Designing a nanobody against a HicA family toxin

A proline set into a strand, with a valine on either side, is the most distinctive residue of this site. The target is a type II toxin-antitoxin system HicA family toxin from unclassified Candidatus Micrarchaeota, possibly just one domain of it, and the site spans strands and a neighbouring helix rich in basic residues. All structures and binding effects here are inferred by computation, not observed.

Target sequence: MGDKLPQISGRELIRVLGKIGIVPVAQRGSHVKLRGYYKEQLRYTTIPVHSNEDLPCGVIKAVLGDLGISRDEFFKLLE

Starting nanobody: QVQLQESGGGLVQPGGSLRLSCAASGSDISNLIMGWYRQAPGKQREQVATITTDGDLFYADSVKGRFTISRDNAKNTVYLQMNSLKPEDTAVYYCNANWDDSDGGIEESWGQGTQVTVSS

Folding the sequences together gives this model.
């Protein structure tokens, strides 16, 4: 069984991604675009920020997919 | 075109404070993602602080509780208040602006940098 992704907000996810240099670079409405290098490739993703509401699991999965971050790597960033 | 000019760097003793300013021209900073980055000799440039267009703030873990990013839209200026400075904060500090263009691409502008040196 794979572990569930944690329940976290858009702000928390943005903060966590900042640890590896993936940072906000644009915003349209509630959607913040992020950019940074990860594993020597330039990566982009978009994260909705709605106050402190938790992100849907599908959004978190899409963000990790955009960035090439594995589930194990993600859990390590959360520590 | 967005042009950025940093100021306020200098030499300071450990535990001291400095306030950096970044004056912007060519666009209103209220429409830009503004940030401070730093680069120490031999190291990669790293994020220090970012303020989004909605005013959300993000900080590097190494500076949380010590540094504060803020902006004054009327003066078109972004600030970095740096308190409790440590020798490891020694770096060139750069102001950065980013925004979405009409094509969906990301535009960016960087200042020339201001040196901060924390030494006894």
């Amino acid at each position: 069984m794979g572990d569930k992704l944690p329940q976290i907000s858009g702000r928390e996810l943005i903060r966590v991604l900042g640890k590896i240099g993936i940072v906000p670079v644009a915003q349209r409405g509630s959607h913040v675009k992020l950019r940074g290098y990860y594993k020597e490739q330039l990566r982009y993703t978009t994260i909705p920020v709605h106050s402190n509401e938790d992100l849907p699991c599908g959004v978190i999965k899409a963000v990790l997919g955009d960035l090439g971050i594995s589930r194990d790597e993600f859990f390590k960033l959360l520590e | 075109q967005v042009q950025l000019q940093e100021s306020g760097g200098g030499l300071v003793q450990p535990g001291g404070s400095l306030r950096l300013s970044c004056a912007a021209s060519g666009s209103d900073i209220s429409n830009l993602i503004m940030g401070w980055y730093r680069q120490a000799p031999g190291k990669q440039r790293e994020q220090v602080a970012t303020i989004t267009t909605d005013g959300d703030l993000f900080y590097a873990d190494s500076v949380k509780g010590r540094f504060t990013i803020s902006r004054d839209n009327a003066k078109n200026t972004v600030y970095l208040q740096m308190n409790s400075l440590k020798p490891e904060d020694t770096a060139v500090y750069y102001c950065n602006a980013n925004w979405d263009d009409s094509d969906g691409g990301i535009e960016e502008s960087w200042g020339q940098g201001t040196q901060v040196t924390v030494s006894s």

Numbering is sequential along each chain, with no antibody scheme. Target residues are always labelled as such, and all others are the binder's. Each variant is built on, and compared with, the best design so far, called the working design.

1. Flagging T52→L: probably tighter than the starting design. In CDR2, the threonine hydrogen bonds to target Q27. Leucine gives up that bond but lies against target P24, Q27 and V32. Covering this largely nonpolar patch seems to be worth more than the polar contact. Framework Y37 also reaches target V23. L52 is carried forward.

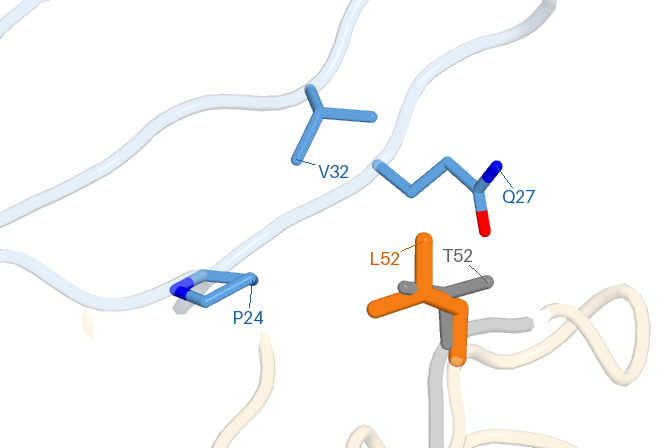
T52→L beside target P24, Q27 and V32, with the old side chain gray, the new one orange and target residues blue. The close-ups each come from a single predicted structure, whose polar contacts are dashed; the text follows the consensus of the predictions, so the two can differ.

2. I33→V/T53→P is predicted to strengthen binding. The smaller valine in CDR1 still covers target P24, V25 and A26. Proline in CDR2 trades the threonine's hydrogen bonds with target Q27 for packing against it, and D100 picks up contact with target R28. Proline may also steady the loop, though neither change can be credited separately. Both join the working design.

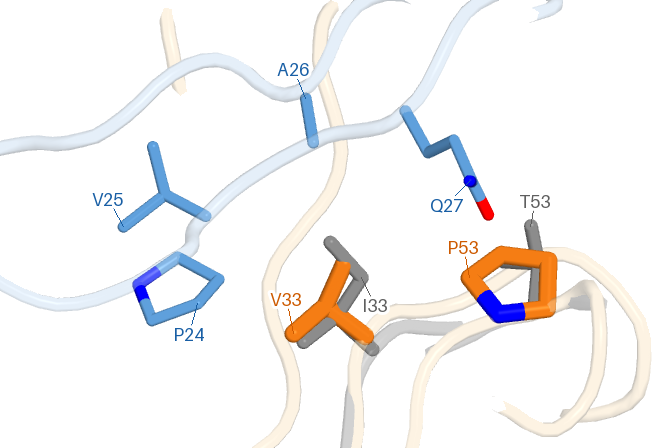
I33→V/T53→P with target P24, V25, A26 and Q27.

3. The computed effect of N98→S/D100→E is favorable. Both sit in CDR3. Serine keeps the asparagine's contact with target V25 and adds a hydrogen bond to its backbone. The aspartate rested on target A26 and R28, forming a salt bridge with the latter, while the longer glutamate bridges to both target R28 and K33. Y37 leaves target V23. Either new bond could account for the gain, and both changes are kept.

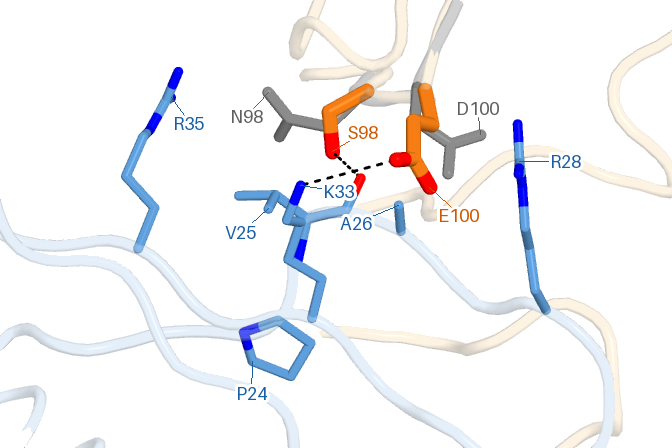
N98→S/D100→E with target P24, V25, A26, R28, K33 and R35.

4. Flagging T50→P: probably looser than the working design. Either residue at this CDR2 position touches target P24, but with proline present, V33 loses its own contact there. Proline restricts the backbone and lacks an amide hydrogen, so it may distort the surface that fits around target P24. T50 stays.

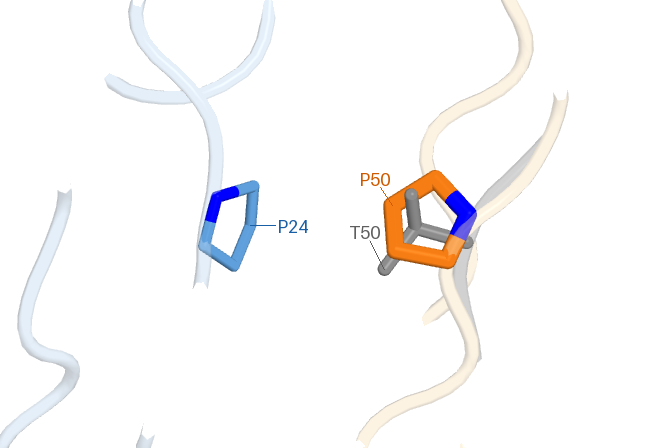
T50→P with target P24.

5. E108→D is expected to leave binding about the same. The shorter acid in CDR3 still forms the salt bridge with target R35, and F58 adds contact with target P24. Side-chain length appears to matter little here, and the working design keeps E108.

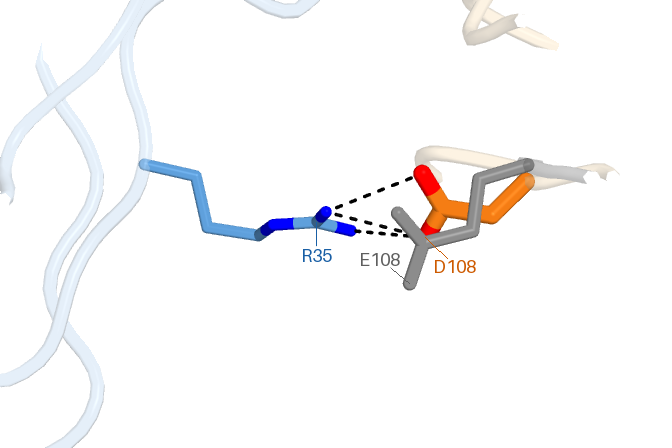
E108→D with target R35.

6. The modelled effect of F58→I/I106→V is detrimental. In CDR2, phenylalanine lies on the helix at target R11 and I14, whereas isoleucine meets target I14 and R15. In CDR3, valine keeps the isoleucine's contacts with target V25 and K33. New contacts from Y37 to target V23 and from framework D61 to target K19, the latter a salt bridge, do not compensate. Losing the broad aromatic face is a plausible cause. Neither change is kept.

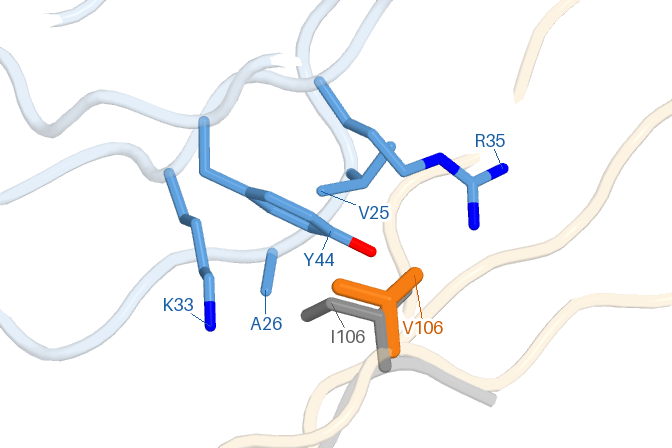
I106→V with target V25, A26, K33, R35 and Y44.

7. Flagging D28→S/D103→R: probably indistinguishable from the working design. Neither position, in CDR1 and CDR3 respectively, holds a lasting contact with the target before or after. Even beside a basic site, removing acids seems to cost little when they have no partner. Both aspartates stay.

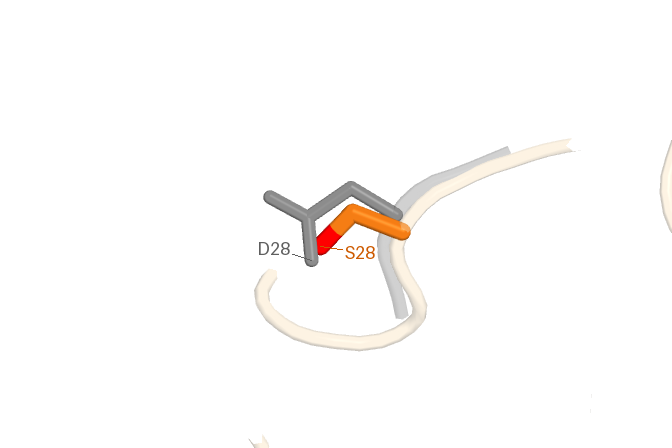
D28→S, with no target residue near enough to draw.

8. L57→T/I106→V is predicted to make little difference to binding. Position 57 in CDR2 stays clear of the target with either side chain. V106 retains target V25 and K33 and adds target Y44, while D61 loses its salt bridge to target R15. These shifts may cancel or may each be minor. The working design is unchanged.

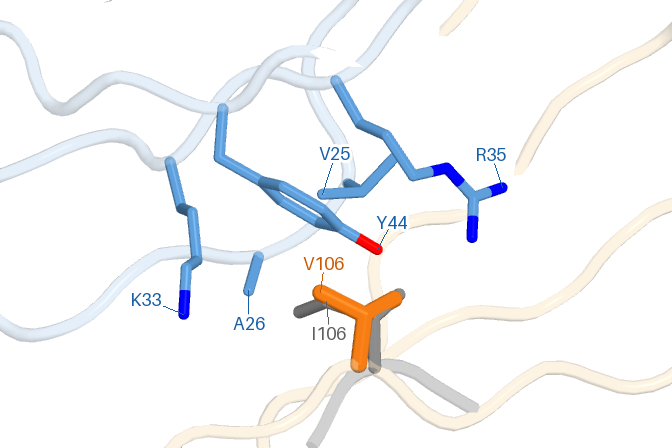
I106→V with target V25, A26, K33, R35 and Y44.

9. The computed effect of S102→E/I106→V is neutral. Like the serine it replaces, the new CDR3 glutamate finds no stable partner on the target. V106 again adds target Y44 to its contacts with target V25 and K33. An extra negative charge seems to offer little without a basic residue to pair with. Neither change is adopted.

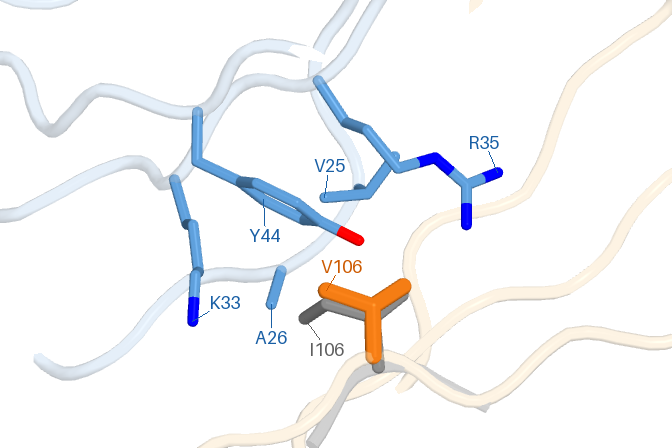
I106→V with target V25, A26, K33, R35 and Y44.

10. Flagging I106→V alone: probably level with the working design. Valine stays on target V25 and exchanges target K33 for target Y44. Either branched hydrophobic residue apparently serves, which points to F58→I as the likely source of the loss in variant 6. I106 remains.

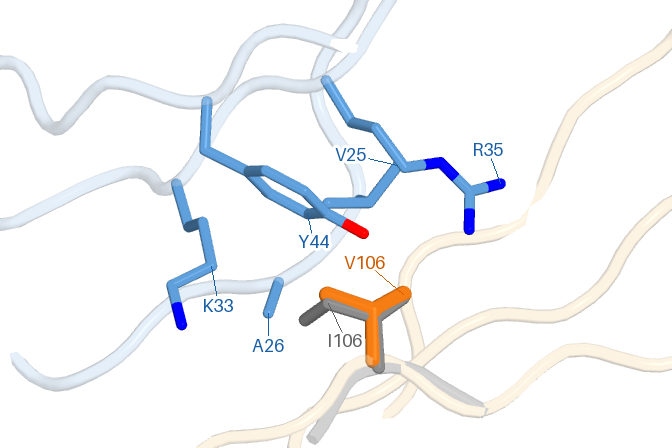
I106→V with target V25, A26, K33, R35 and Y44.

11. P53→K/E108→R is expected to leave binding roughly unchanged. K53 replaces the proline's packing on target Q27 with backbone-mediated hydrogen bonds. R108 lies against target R35, putting like charges where a salt bridge was. Elsewhere, Y37 reaches target V23, I106 reaches target Y44, and the L57 backbone bonds to target R11. Framework K64 moves away from the like-charged target R15, but V33 loses target P24 and S98 loses its bond to target V25. Gains may offset losses, and neither change is kept.

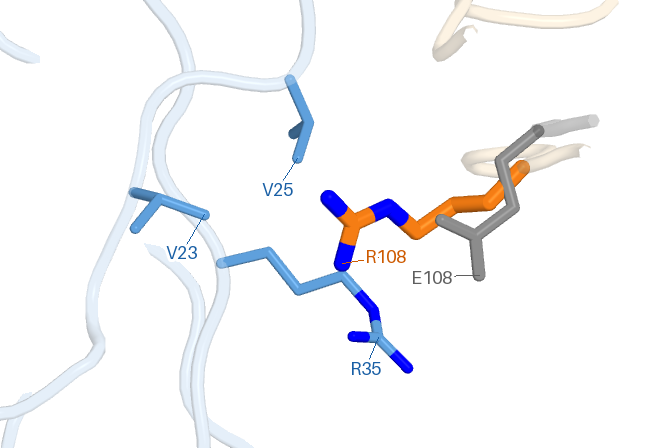
E108→R with target V23, V25 and R35.

12. The predicted effect of P53→G/F58→S is strongly detrimental. Glycine makes a backbone hydrogen bond to target Q27 but has no side chain to rest against it. Serine only grazes target I14 and R15, where phenylalanine covered target R11 and I14. Lost nonpolar contact and a more flexible CDR2 could both contribute. P53 and F58 stay.

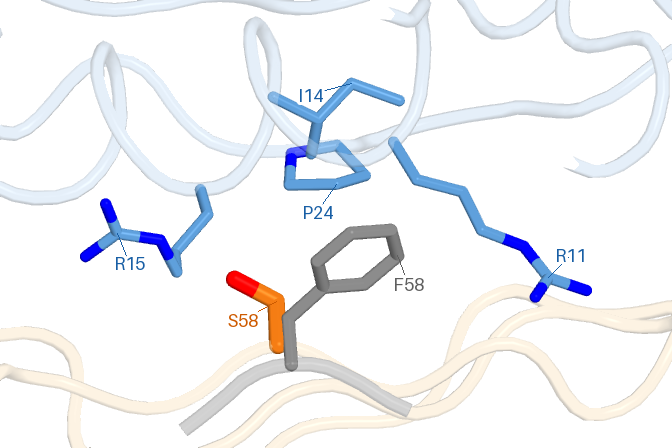
F58→S with target R11, I14, R15 and P24.

13. Flagging D54→S/S98→A: probably no different from the working design. In CDR2, S54 preserves the aspartate's backbone and side-chain hydrogen bonds to target Q27, though not its packing. A98 still touches target V25 but cannot bond to its backbone. That bond looks dispensable, hinting that D100→E mattered more in variant 3 without isolating it. Neither change is carried forward.

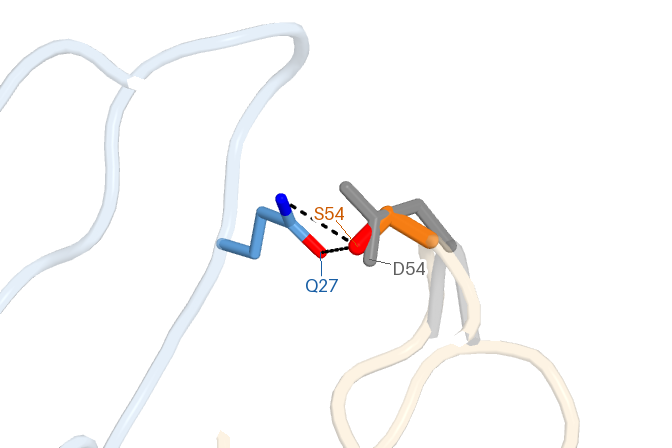
D54→S with target Q27.

14. L52→T/P53→Q is predicted to weaken binding greatly. Threonine touches target P24 and regains its hydrogen bond to target Q27, but loses the leucine's packing on target Q27 and V32. Q53 keeps contact with target Q27 and adds a backbone bond, and F58 reaches target P24. As in variant 1, hydrogen bonds seem a poor substitute for leucine, although position 53 may share the blame. Both changes are dropped.

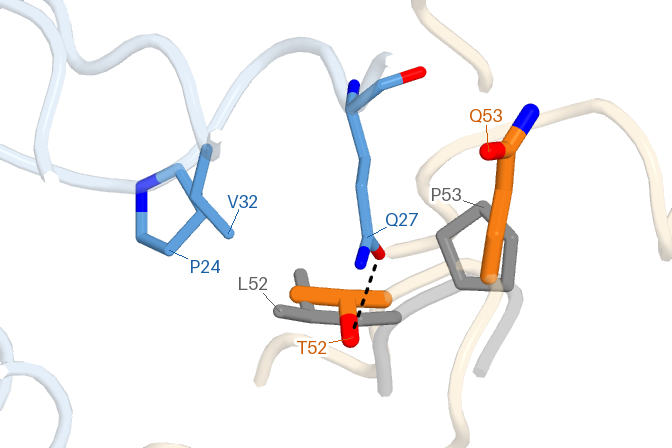
L52→T/P53→Q with target P24, Q27 and V32.

15. The modelled effect of F58→R/E108→A is a large loss. Arginine leaves target R11, lies along target I14 and G18, and bonds to the latter's backbone. Alanine gives up the salt bridge with target R35, and T50 loses target P24. Since variant 11 tolerated losing that bridge, suspicion falls mainly on replacing the aromatic ring with a positive charge beside a basic helix. Neither change is kept.

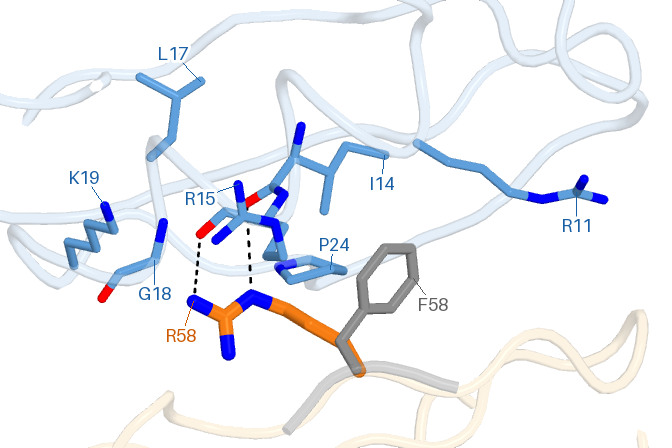
F58→R with target R11, I14, R15, L17, G18, K19 and P24.

16. Flagging L52→S/F58→E: probably far looser than the working design. Serine only brushes target Q27, abandoning target P24 and V32. Glutamate touches target I14 and P24 but leaves target R11 and forms no salt bridge. V33 and T50 both lose target P24, and D54 loses its backbone bond to target Q27. The hydrophobic centre appears to loosen, though the cost cannot be divided between the changes. L52 and F58 stay.

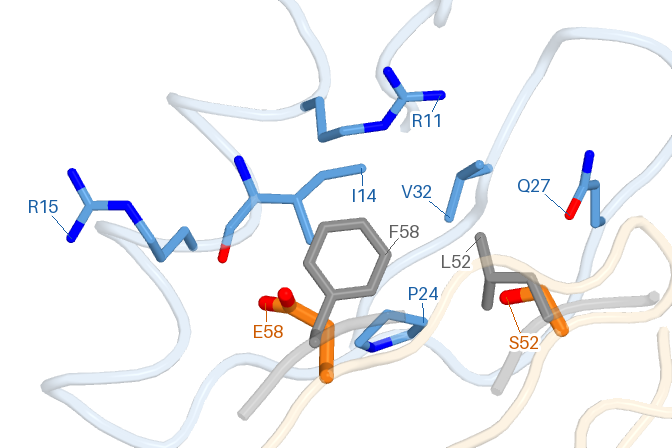
L52→S/F58→E with target R11, I14, R15, P24, Q27 and V32.

17. E100→I is expected to weaken binding. Isoleucine rests on target A26 but cannot form the salt bridges with target R28 and K33. I106 gains target R35 and Y44, and K64 moves away from target R15, yet these do not make up the difference. This basic corner seems to need an acid, so E100 is retained.

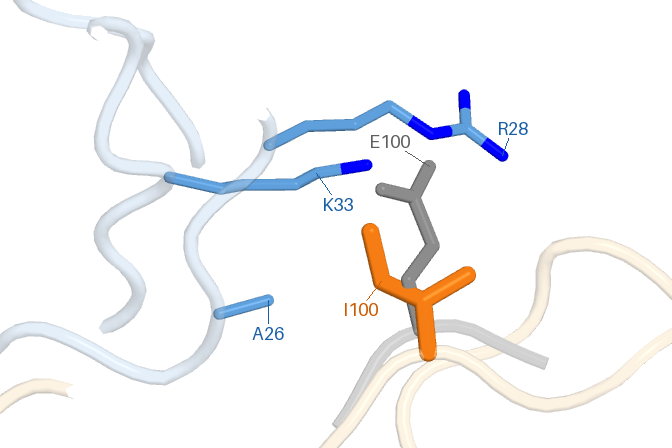
E100→I with target A26, R28 and K33.

18. The computed effect of D54→G/D101→P is neutral. Glycine keeps only the backbone hydrogen bond to target Q27. In CDR3, D101 was just skimming target R28, and proline makes no lasting contact. Together with variant 13, this suggests that the side chain at 54 contributes little. The working design is unchanged.

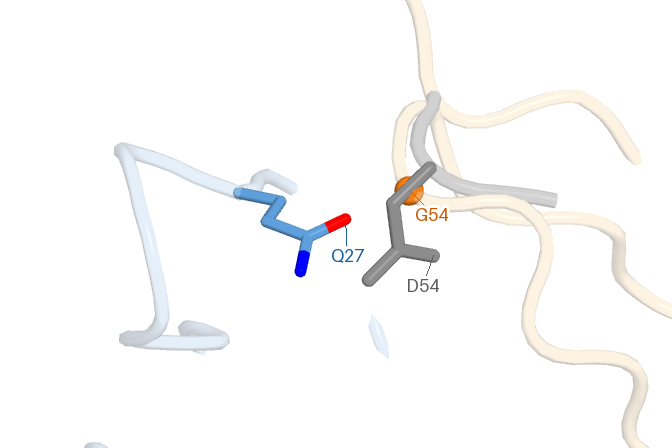
D54→G with target Q27.

19. Flagging P53→Q: probably looser than the working design. Proline sits against target Q27, whereas glutamine makes only glancing contact with target A26 and Q27. V33 loses target P24, and W99 loses its backbone-to-backbone bond with target V25. Y37 reaching target V23 and K64 leaving target R15 do not compensate. Proline may help seat the loop, though variant 11 suggests that other contacts can make up for it. P53 stays.

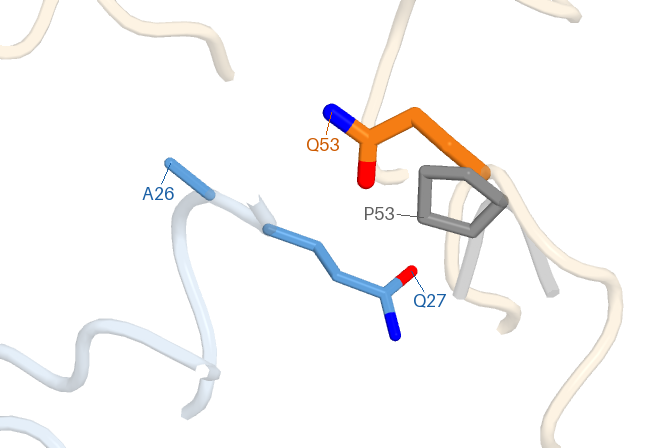
P53→Q with target A26 and Q27.

The best design overall is variant 3, carrying I33→V/T52→L/T53→P/N98→S/D100→E. It is predicted to bind far better than the starting nanobody, with a confidently modelled interface.

Final sequence: QVQLQESGGGLVQPGGSLRLSCAASGSDISNLVMGWYRQAPGKQREQVATILPDGDLFYADSVKGRFTISRDNAKNTVYLQMNSLKPEDTAVYYCNASWEDSDGGIEESWGQGTQVTVSS

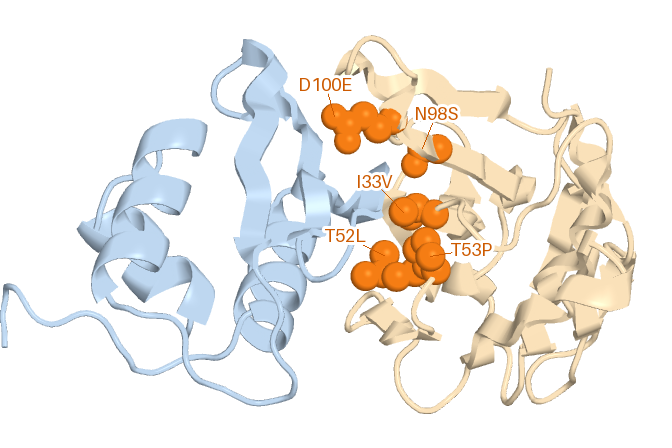
The final complex, with the target pale blue, the binder pale orange and side chains that differ from the start as orange spheres.

The predictions favor a hydrophobic centre with a well-placed acid beside it. Leucine at 52 covers target P24, Q27 and V32, and phenylalanine at 58 covers target R11 and I14. Every variant replacing either is predicted to bind worse, although F58 is never changed alone. V33 and T50 complete the fit around target P24, proline is preferred to glutamine at 53, and glutamate at 100 pairs with target R28 and K33.

Other positions look more forgiving: isoleucine or valine at 106, either acid at 108, and, in paired changes, small residues at 54 and 98. The models argue against small or charged replacements at 52 and 58, proline at 50, and a hydrophobic residue in place of the acid at 100. Changing the charge at positions that do not touch the target brings no predicted gain.